# Antibody Fv mutations against a DUF86 domain-containing protein

The target is a DUF86 domain-containing protein from Synechococcales: MQRNSSAYLNDILEAASAIQDATAGIDESTYSATRLIRSSVEREFIIIGEALKVIAQRDPQLFAAIPEGRQIIDFRNLLAHEYLKVSDRVVLGAIQTDLPVLVQLATS

The starting Fv, with heavy and light chains each numbered sequentially: VH: EVQLVESGGGLVQPGGSLRLSCAASGFKFEYATMHWVRQAPGKGLEWVASIRISTGSTSYADSVKGRFTISADTSKNTAYLQMNSLRAEDTAVYYCARGGVFEYILRYTLDYWGQGTLVTVSS VL: DIQMTQSPSSLSASVGDRVTITCRASQSIEILLAWYQQKPGKAPKLLIYSTIFLQSGVPSRFSGSRSGTDFTLTISSLQPEDFATYYCQQGYDLPLTFGQGTKVEIK

Backbone model:
Amino acid sequence: MQRNSSAYLNDILEAASAIQDATAGIDESTYSATRLIRSSVEREFIIIGEALKVIAQRDPQLFAAIPEGRQIIDFRNLLAHEYLKVSDRVVLGAIQTDLPVLVQLATS
Amino acid sequence: EVQLVESGGGLVQPGGSLRLSCAASGFKFEYATMHWVRQAPGKGLEWVASIRISTGSTSYADSVKGRFTISADTSKNTAYLQMNSLRAEDTAVYYCARGGVFEYILRYTLDYWGQGTLVTVSS
Amino acid sequence: DIQMTQSPSSLSASVGDRVTITCRASQSIEILLAWYQQKPGKAPKLLIYSTIFLQSGVPSRFSGSRSGTDFTLTISSLQPEDFATYYCQQGYDLPLTFGQGTKVEIK
């Protein structure tokens, strides 16, 4: 039996919370220097991206209610992309500024 | 479906004023960043102003700073560009465009554009 | 300010040709480069964001790439509807800046 859309929204919220907890109070230099934090963040963004992909395929009406959901999926692909990886400054900025907005959109 | 509809363009004398409107629909306006971009006849694209709706934070190109004011009214889902002290070089088609809700993931990508409104500044 | 230098300013090509347009940033903009298509009398339309990603509804014959601060838009097999002017735009920092445009003529 397939999981419903609300289960995938919960996956997004839990992954976002894990990222926020792992990066609370750290600056760019600490983030850049700490491989385990970067690896954990990247894994949690993969979870977010995969949940959004399933929602996009199975529940287009819900996906349309998450503005720029496709761009979040693509951001995850950049984190995994060895040669086009975004800078740690951009990643940390996205965590601190954009991720809370995603959480608000996903809970509305 | 995202729609942006500009209005308020027209013919105005140098030193005059106009107010442009950008009526938005099909997305959560309060989370967006809105931009004005202009194109002089036969020329390329020039960014004019931006407003992040959620914070009210505004930015302006140097060529318009002090003369133009971008604003928004979330109750009407409308962004505005108040243009004062107009000059001949302000003659252009003015487009409104939507920026992303995310400041870092997309960073100033303009994913939907209106059809534009013509402003002509001439004696 | 970040200058975007786009080349060529115009080109002519036949239907089916591979077309490339280049854009150079005056400093690092990471991957924050967008490509727009503008047809006469119409608003610009986003084609590619973040260097390589196609906007929804854009045909797969369009692609983007980067080498350092040099960015390329490729149309793998030019179609009649691709007659337009193309602009690059850096989204890294304000003021937002565009390349000068490349007019693609099909002939």

All structures and binding outcomes here are computed predictions, not measurements.

## Asparagine in place of heavy Glu103, phenylalanine in place of heavy Tyr104, tryptophan in place of light Phe53

Heavy Glu103 rests against target Thr97, heavy Tyr104 covers target Gly93, Ala94 and Thr97, and light Phe53 touches target Asp74 and Leu78. Predicted binding is weaker, so the starting design remains the baseline.

The tryptophan adds target Asn77, but neither new heavy residue reaches Thr97, and neighbouring heavy Ile105 loses its backbone hydrogen bond to target Asp98. A less well seated heavy CDR3 loop may be the cause.

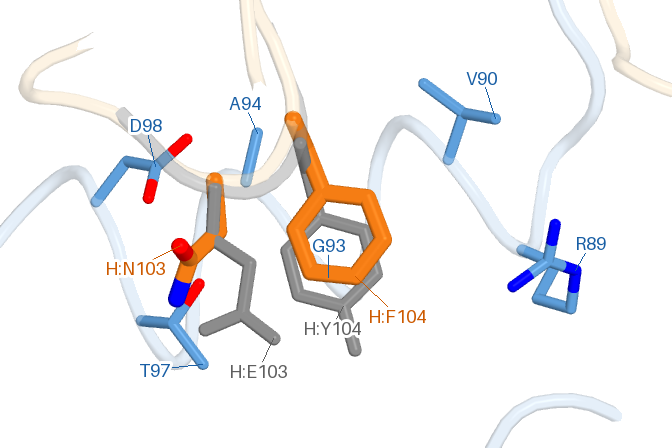
Heavy Asn103 and Phe104 near target Ala94, Thr97 and Asp98, with old side chains gray, new ones orange and target residues blue. Throughout, dashed lines are the polar contacts of just the one model drawn; the description keeps to bonds found in a majority of the models.

## Arginine in place of heavy Ile105, tyrosine in place of light Glu30

Heavy Ile105 sits against target Phe75, Ala94 and Asp98, while light Glu30 hydrogen-bonds to target Ser87. The mutant's predicted binding is much weaker, and it is dropped.

The complex cannot be modelled reliably. A long, charged arginine may fit poorly beside target Phe75, but the tyrosine could also be responsible.

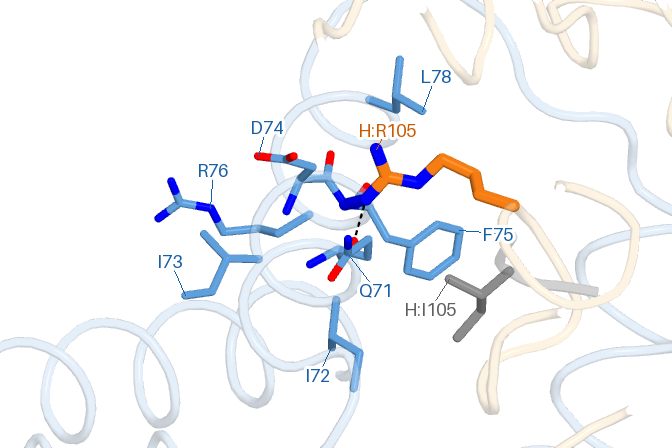
Arginine in place of heavy Ile105, near target Gln71, Ile72 and Phe75.

## Lysine in place of heavy Glu103, phenylalanine in place of light Leu32

Heavy Glu103 touches target Thr97 and bonds through its backbone to target Asp98. Light Leu32 has no lasting contact. Predicted binding is stronger, and this mutant becomes the baseline.

The lysine keeps both interactions, and the phenylalanine reaches target Val90. Light Glu30 and Tyr49 gain hydrogen bonds to target Ser87 and Gln71, respectively. Either a positive charge near acidic Asp98 or the added hydrophobic contact could explain the gain.

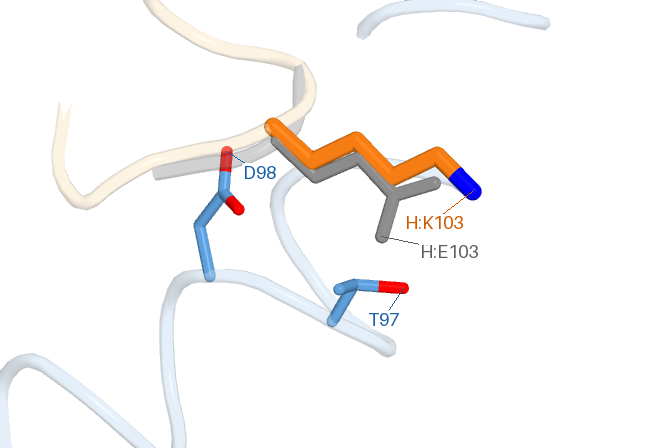
Lysine in place of heavy Glu103, beside target Thr97 and Asp98.

## Isoleucine in place of heavy Tyr104, lysine in place of light Tyr49

Heavy Tyr104 lies along target Gly93, Ala94 and Thr97. Light Tyr49, a framework residue, touches and hydrogen-bonds to target Gln71 and Asp74. Together the mutations weaken predicted binding, and neither is kept.

The isoleucine preserves the helix contacts, whereas the lysine only grazes Gln71. That points to the light chain mutation as the likelier cause.

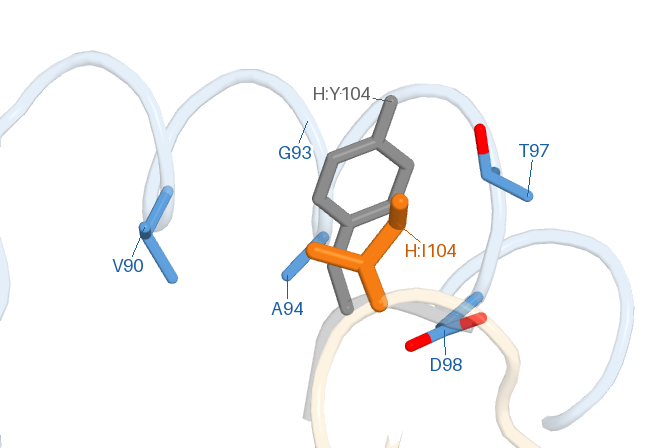
Isoleucine in place of heavy Tyr104, with target Gly93, Ala94 and Thr97.

## Tyrosine in place of heavy Phe102, alanine in place of light Ile31

Heavy Phe102 nestles among target Glu68, Ile72, Asp98, Val101 and Leu102, and light Ile31 meets target Leu78, Leu84 and Val86. Binding is predicted to be stronger, so both mutations enter the baseline.

The tyrosine retains all five neighbours and hydrogen-bonds to the backbone of target Pro67, although a backbone bond to Glu68 goes. The alanine keeps only Leu84, while light Phe32 picks up Val86. The benefit plausibly comes from giving a well-fitted ring a polar anchor, though the alanine may contribute.

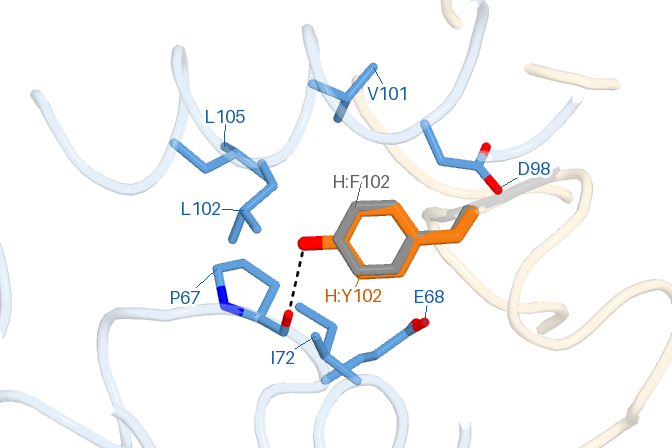
Tyrosine in place of heavy Phe102, among target Pro67, Glu68, Ile72 and Leu102.

## Proline in place of heavy Lys28, phenylalanine in place of heavy Tyr102

Heavy Lys28 only brushes target Leu105 and Ser108, and heavy Tyr102 bonds to target Pro67. Predicted binding comes out weaker, leaving the baseline as it is.

The proline touches Pro67, but phenylalanine has no hydroxyl to bond there and returns to the backbone bond with target Glu68. This fits a useful role for the hydroxyl, without excluding a cost from the proline.

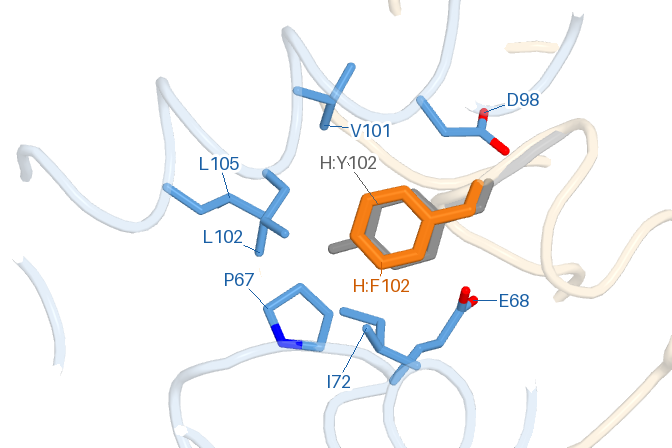
Phenylalanine in place of heavy Tyr102, near target Pro67, Glu68 and Ile72.

## Threonine in place of heavy Val101, phenylalanine in place of heavy Tyr102, alanine in place of light Gly91

Heavy Val101 contacts target Glu68, heavy Tyr102 is anchored to target Pro67, and light Gly91 has no steady partner. This mutant has weaker predicted binding and is set aside.

The threonine touches Pro67, and the alanine finds no partner. The Pro67 hydrogen bond disappears again, as does one from heavy Tyr31 to target Gln104. The missing hydroxyl, shared with the previous mutant, is the leading suspect.

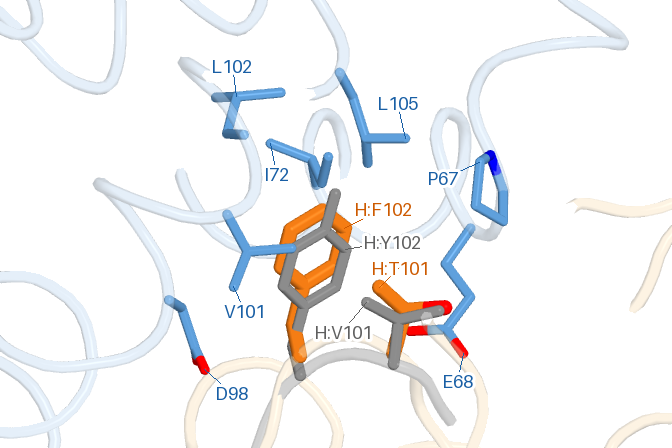
Heavy Thr101 and Phe102, with target Pro67, Glu68 and Leu105.

## Asparagine in place of both light Glu30 and light Tyr49

Light Glu30 hydrogen-bonds to the side chain and backbone of target Ser87, while light Tyr49 engages target Gln71 and Asp74. Predicted binding is much weaker, and the baseline stands.

Light Asn30 preserves both Ser87 bonds, but light Asn49 makes no lasting contact. Asparagine is probably too short to span the gap that tyrosine fills.

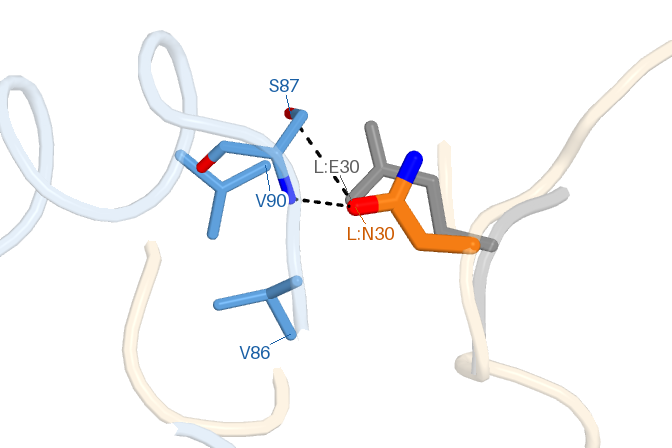
Asparagine in place of light Glu30, beside target Val86, Ser87 and Val90.

## Lysine in place of heavy Tyr102, serine in place of heavy Lys103

Heavy Tyr102 occupies the pocket that includes target Ile72, Val101 and Leu102, and heavy Lys103 leans on target Thr97. The pair makes predicted binding much weaker and is discarded.

No dependable placement of the Fv emerges, so the new contacts are unknown. Putting a charge into a partly hydrophobic pocket in exchange for a ring is a likely penalty.

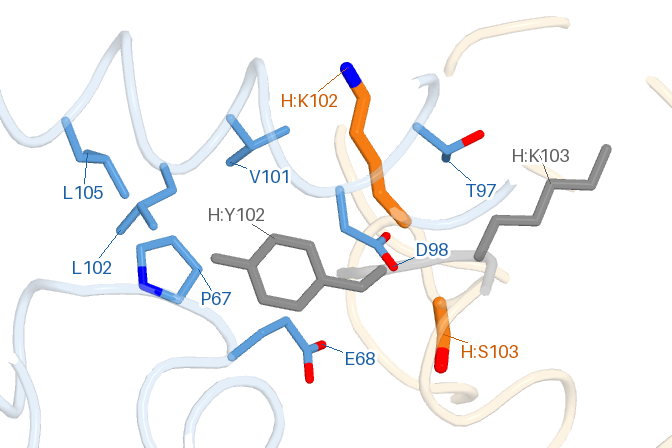
Heavy Lys102 and Ser103, near target Glu68, Thr97 and Asp98.

## Threonine in place of heavy Val101, serine in place of light Gly91

Heavy Val101 touches target Glu68 and bonds to it through the backbone, while light Gly91 has no stable contact. Predicted binding is essentially unchanged, and the mutations are not adopted.

The threonine adds a side-chain hydrogen bond to Glu68, and the serine engages nothing on the target. Light Tyr49 loses its bond to target Gln71, so gain and loss may cancel.

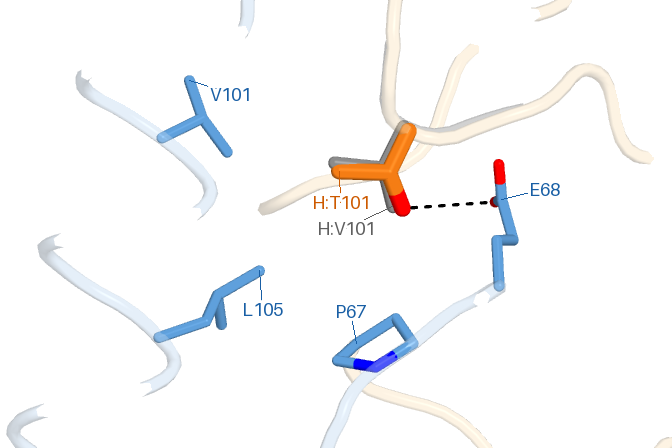
Threonine in place of heavy Val101, beside target Pro67 and Glu68.

## Leucine in place of heavy Tyr31, arginine in place of heavy Leu106, valine in place of light Ile52

Heavy Tyr31 contacts target Gln104 and Leu105, heavy Leu106 meets target Gln71, and light Ile52 touches target Leu84. With predicted binding about the same, the baseline is retained.

The arginine keeps Gln71 and forms a salt bridge with target Glu68, and the valine keeps Leu84. The new leucine merely skims Leu105, and light Tyr49 no longer lies against target Asp74. These losses may offset the salt bridge.

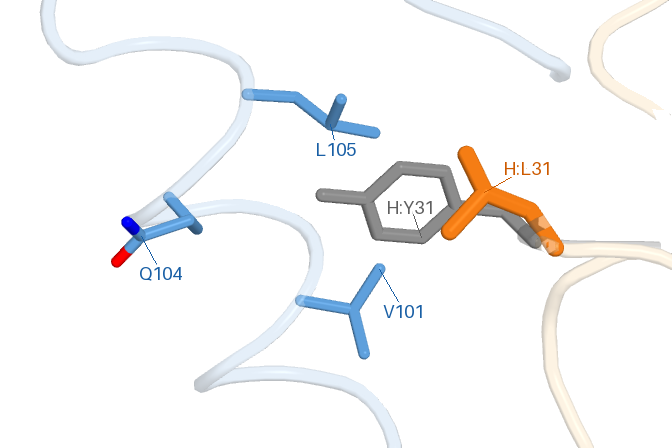
Leucine in place of heavy Tyr31, with target Val101, Gln104 and Leu105.

## Serine in place of heavy Gly100, threonine in place of heavy Val101, valine in place of light Ala31

Heavy Gly100 hardly reaches target Glu68, heavy Val101 holds it by a backbone bond, and light Ala31 touches target Leu84. Stronger predicted binding makes this mutant the new baseline.

Serine and threonine both hydrogen-bond to Glu68 through their side chains, and the valine stays on Leu84. Paired hydroxyls should suit a carboxylate. Since neither earlier mutant containing this threonine improves on its baseline, the serine or valine probably contributes.

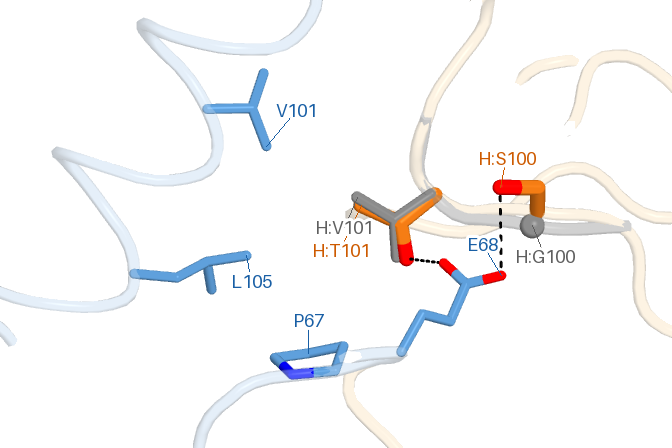
Heavy Ser100 and Thr101, next to target Pro67 and Glu68.

## Aspartate in place of heavy Ser100, leucine in place of light Phe53

Heavy Ser100 hydrogen-bonds to target Glu68, and light Phe53 covers target Asp74 and Leu78. Here predicted binding is much weaker, so neither mutation carries forward.

The leucine keeps both neighbours, but the aspartate loses the bond and scarcely meets Glu68. Repulsion between the two carboxylates is the likely explanation, although losing the ring may add to it.

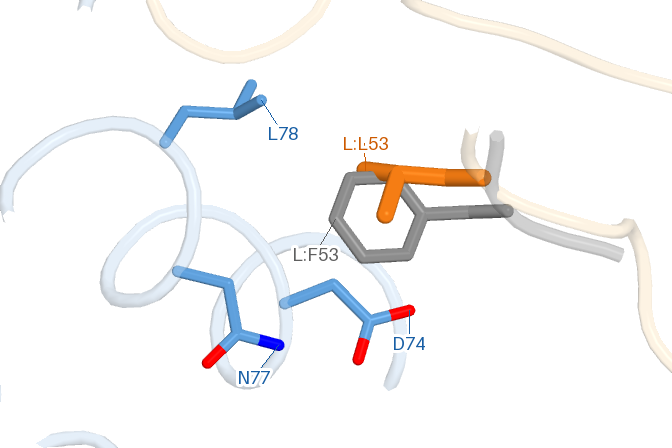
Leucine in place of light Phe53, near target Asp74, Asn77 and Leu78.

## Isoleucine in place of heavy Tyr31, phenylalanine in place of light Tyr92

Heavy Tyr31 lies on target Val101, Gln104 and Leu105 and hydrogen-bonds to Gln104. Light Tyr92 bonds to target Arg89. Predicted binding stays about level, and the baseline does not change.

Both hydrogen bonds vanish, and the isoleucine retains only Leu105. Neither bond appears to contribute much, perhaps because water can replace it.

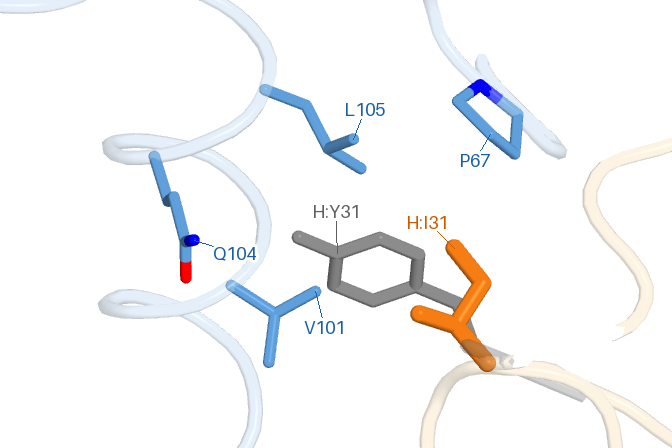
Isoleucine in place of heavy Tyr31, with target Val101, Gln104 and Leu105.

## Threonine in place of light Glu30, asparagine in place of light Tyr49

Light Glu30 bonds to target Ser87, and light Tyr49 lies across target Gln71 and Asp74, bonding to the latter. Much weaker predicted binding rules this mutant out.

Its position on the target is too uncertain to assign contacts. Both mutants carrying light Asn49 fare badly, which suggests that the lost tyrosine is the main problem.

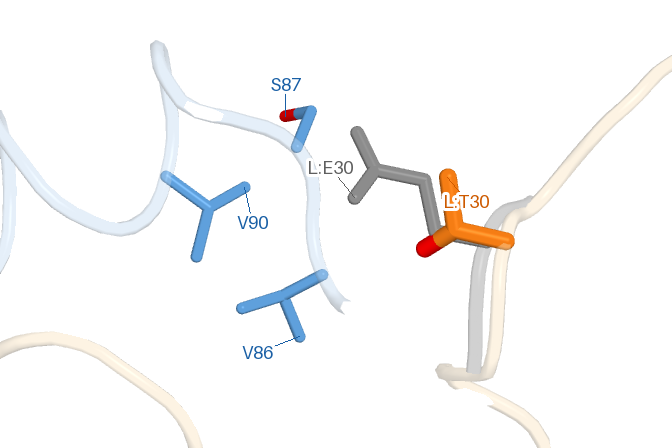
Threonine in place of light Glu30, overlaid on the baseline's pose near target Val86, Ser87 and Val90.

## Valine in place of light Phe32, phenylalanine in place of light Tyr49

Light Phe32 touches target Val90, while light Tyr49 offers its hydroxyl to target Asp74. Predicted binding is much weaker, and the baseline keeps both residues.

The valine falls short of Val90. The new phenylalanine still rests on target Gln71 and Asp74 but cannot make the hydrogen bond, and light Glu30 loses its bond to the backbone of target Ser87. Either mutation, or both, could account for the drop.

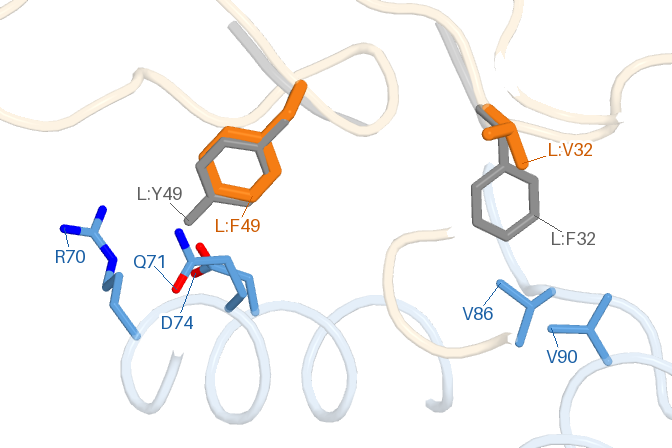
Light Val32 and Phe49, with target Gln71, Asp74 and Val90.

## Alanine in place of both heavy Tyr104 and heavy Asp111, phenylalanine in place of light Tyr92

Heavy Tyr104 spans target Val90, Gly93, Ala94 and Thr97. Heavy Asp111 sits near the like-charged target Glu68, and light Tyr92 bonds to target Arg89. The result is much weaker predicted binding, and the mutant is dropped.

Heavy Ala104 loses Val90 and Thr97. With the aspartate gone, heavy Arg98 forms a salt bridge to Glu68, which does not rescue the mutant. The Arg89 bond also goes, but an earlier mutant tolerates that, so the missing heavy Tyr104 ring is the likeliest cause.

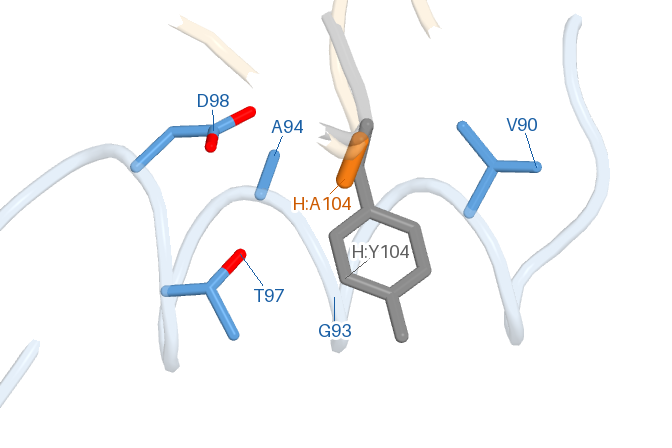
Alanine in place of heavy Tyr104, along target Val90, Gly93, Ala94 and Thr97.

## The resulting design

The best design overall is the last baseline: VH: EVQLVESGGGLVQPGGSLRLSCAASGFKFEYATMHWVRQAPGKGLEWVASIRISTGSTSYADSVKGRFTISADTSKNTAYLQMNSLRAEDTAVYYCARGSTYKYILRYTLDYWGQGTLVTVSS VL: DIQMTQSPSSLSASVGDRVTITCRASQSIEVFLAWYQQKPGKAPKLLIYSTIFLQSGVPSRFSGSRSGTDFTLTISSLQPEDFATYYCQQGYDLPLTFGQGTKVEIK

Its heavy chain has serine in place of Gly100, threonine in place of Val101, tyrosine in place of Phe102 and lysine in place of Glu103. Its light chain has valine in place of Ile31 and phenylalanine in place of Leu32. Predicted binding is much stronger than at the start, and the interface is modelled with confidence.

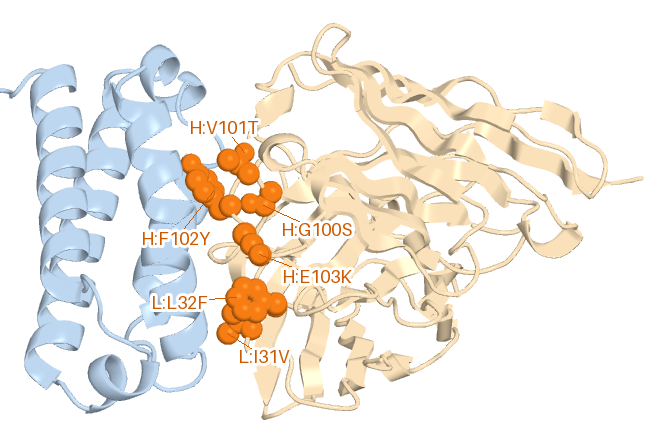
The whole final complex, with the target pale blue, the binder pale orange and side chains that differ from the start as orange spheres.

## What this target wants from a binder

The predictions favor a heavy CDR3 that holds target Asp98 with its backbone and target Glu68 with small hydroxyl side chains at heavy 100 and 101. They also favor tyrosine at heavy 102 to fill the pocket and reach target Pro67, lysine at heavy 103, tyrosine at heavy 104 along the helix, and hydrophobic isoleucine at heavy 105.

On the light chain, they favor Tyr49 bonded to target Asp74 and Phe32 against target Val90. Heavy 31 and light 92 appear more tolerant. Because every mutant combines mutations, these individual roles remain inferences.

The changes to avoid are those that accompany much weaker predicted binding: an acid at heavy 100, a positive charge at heavy 102 or 105, alanine at heavy 104, a small side chain at light 32, and replacement of light Tyr49.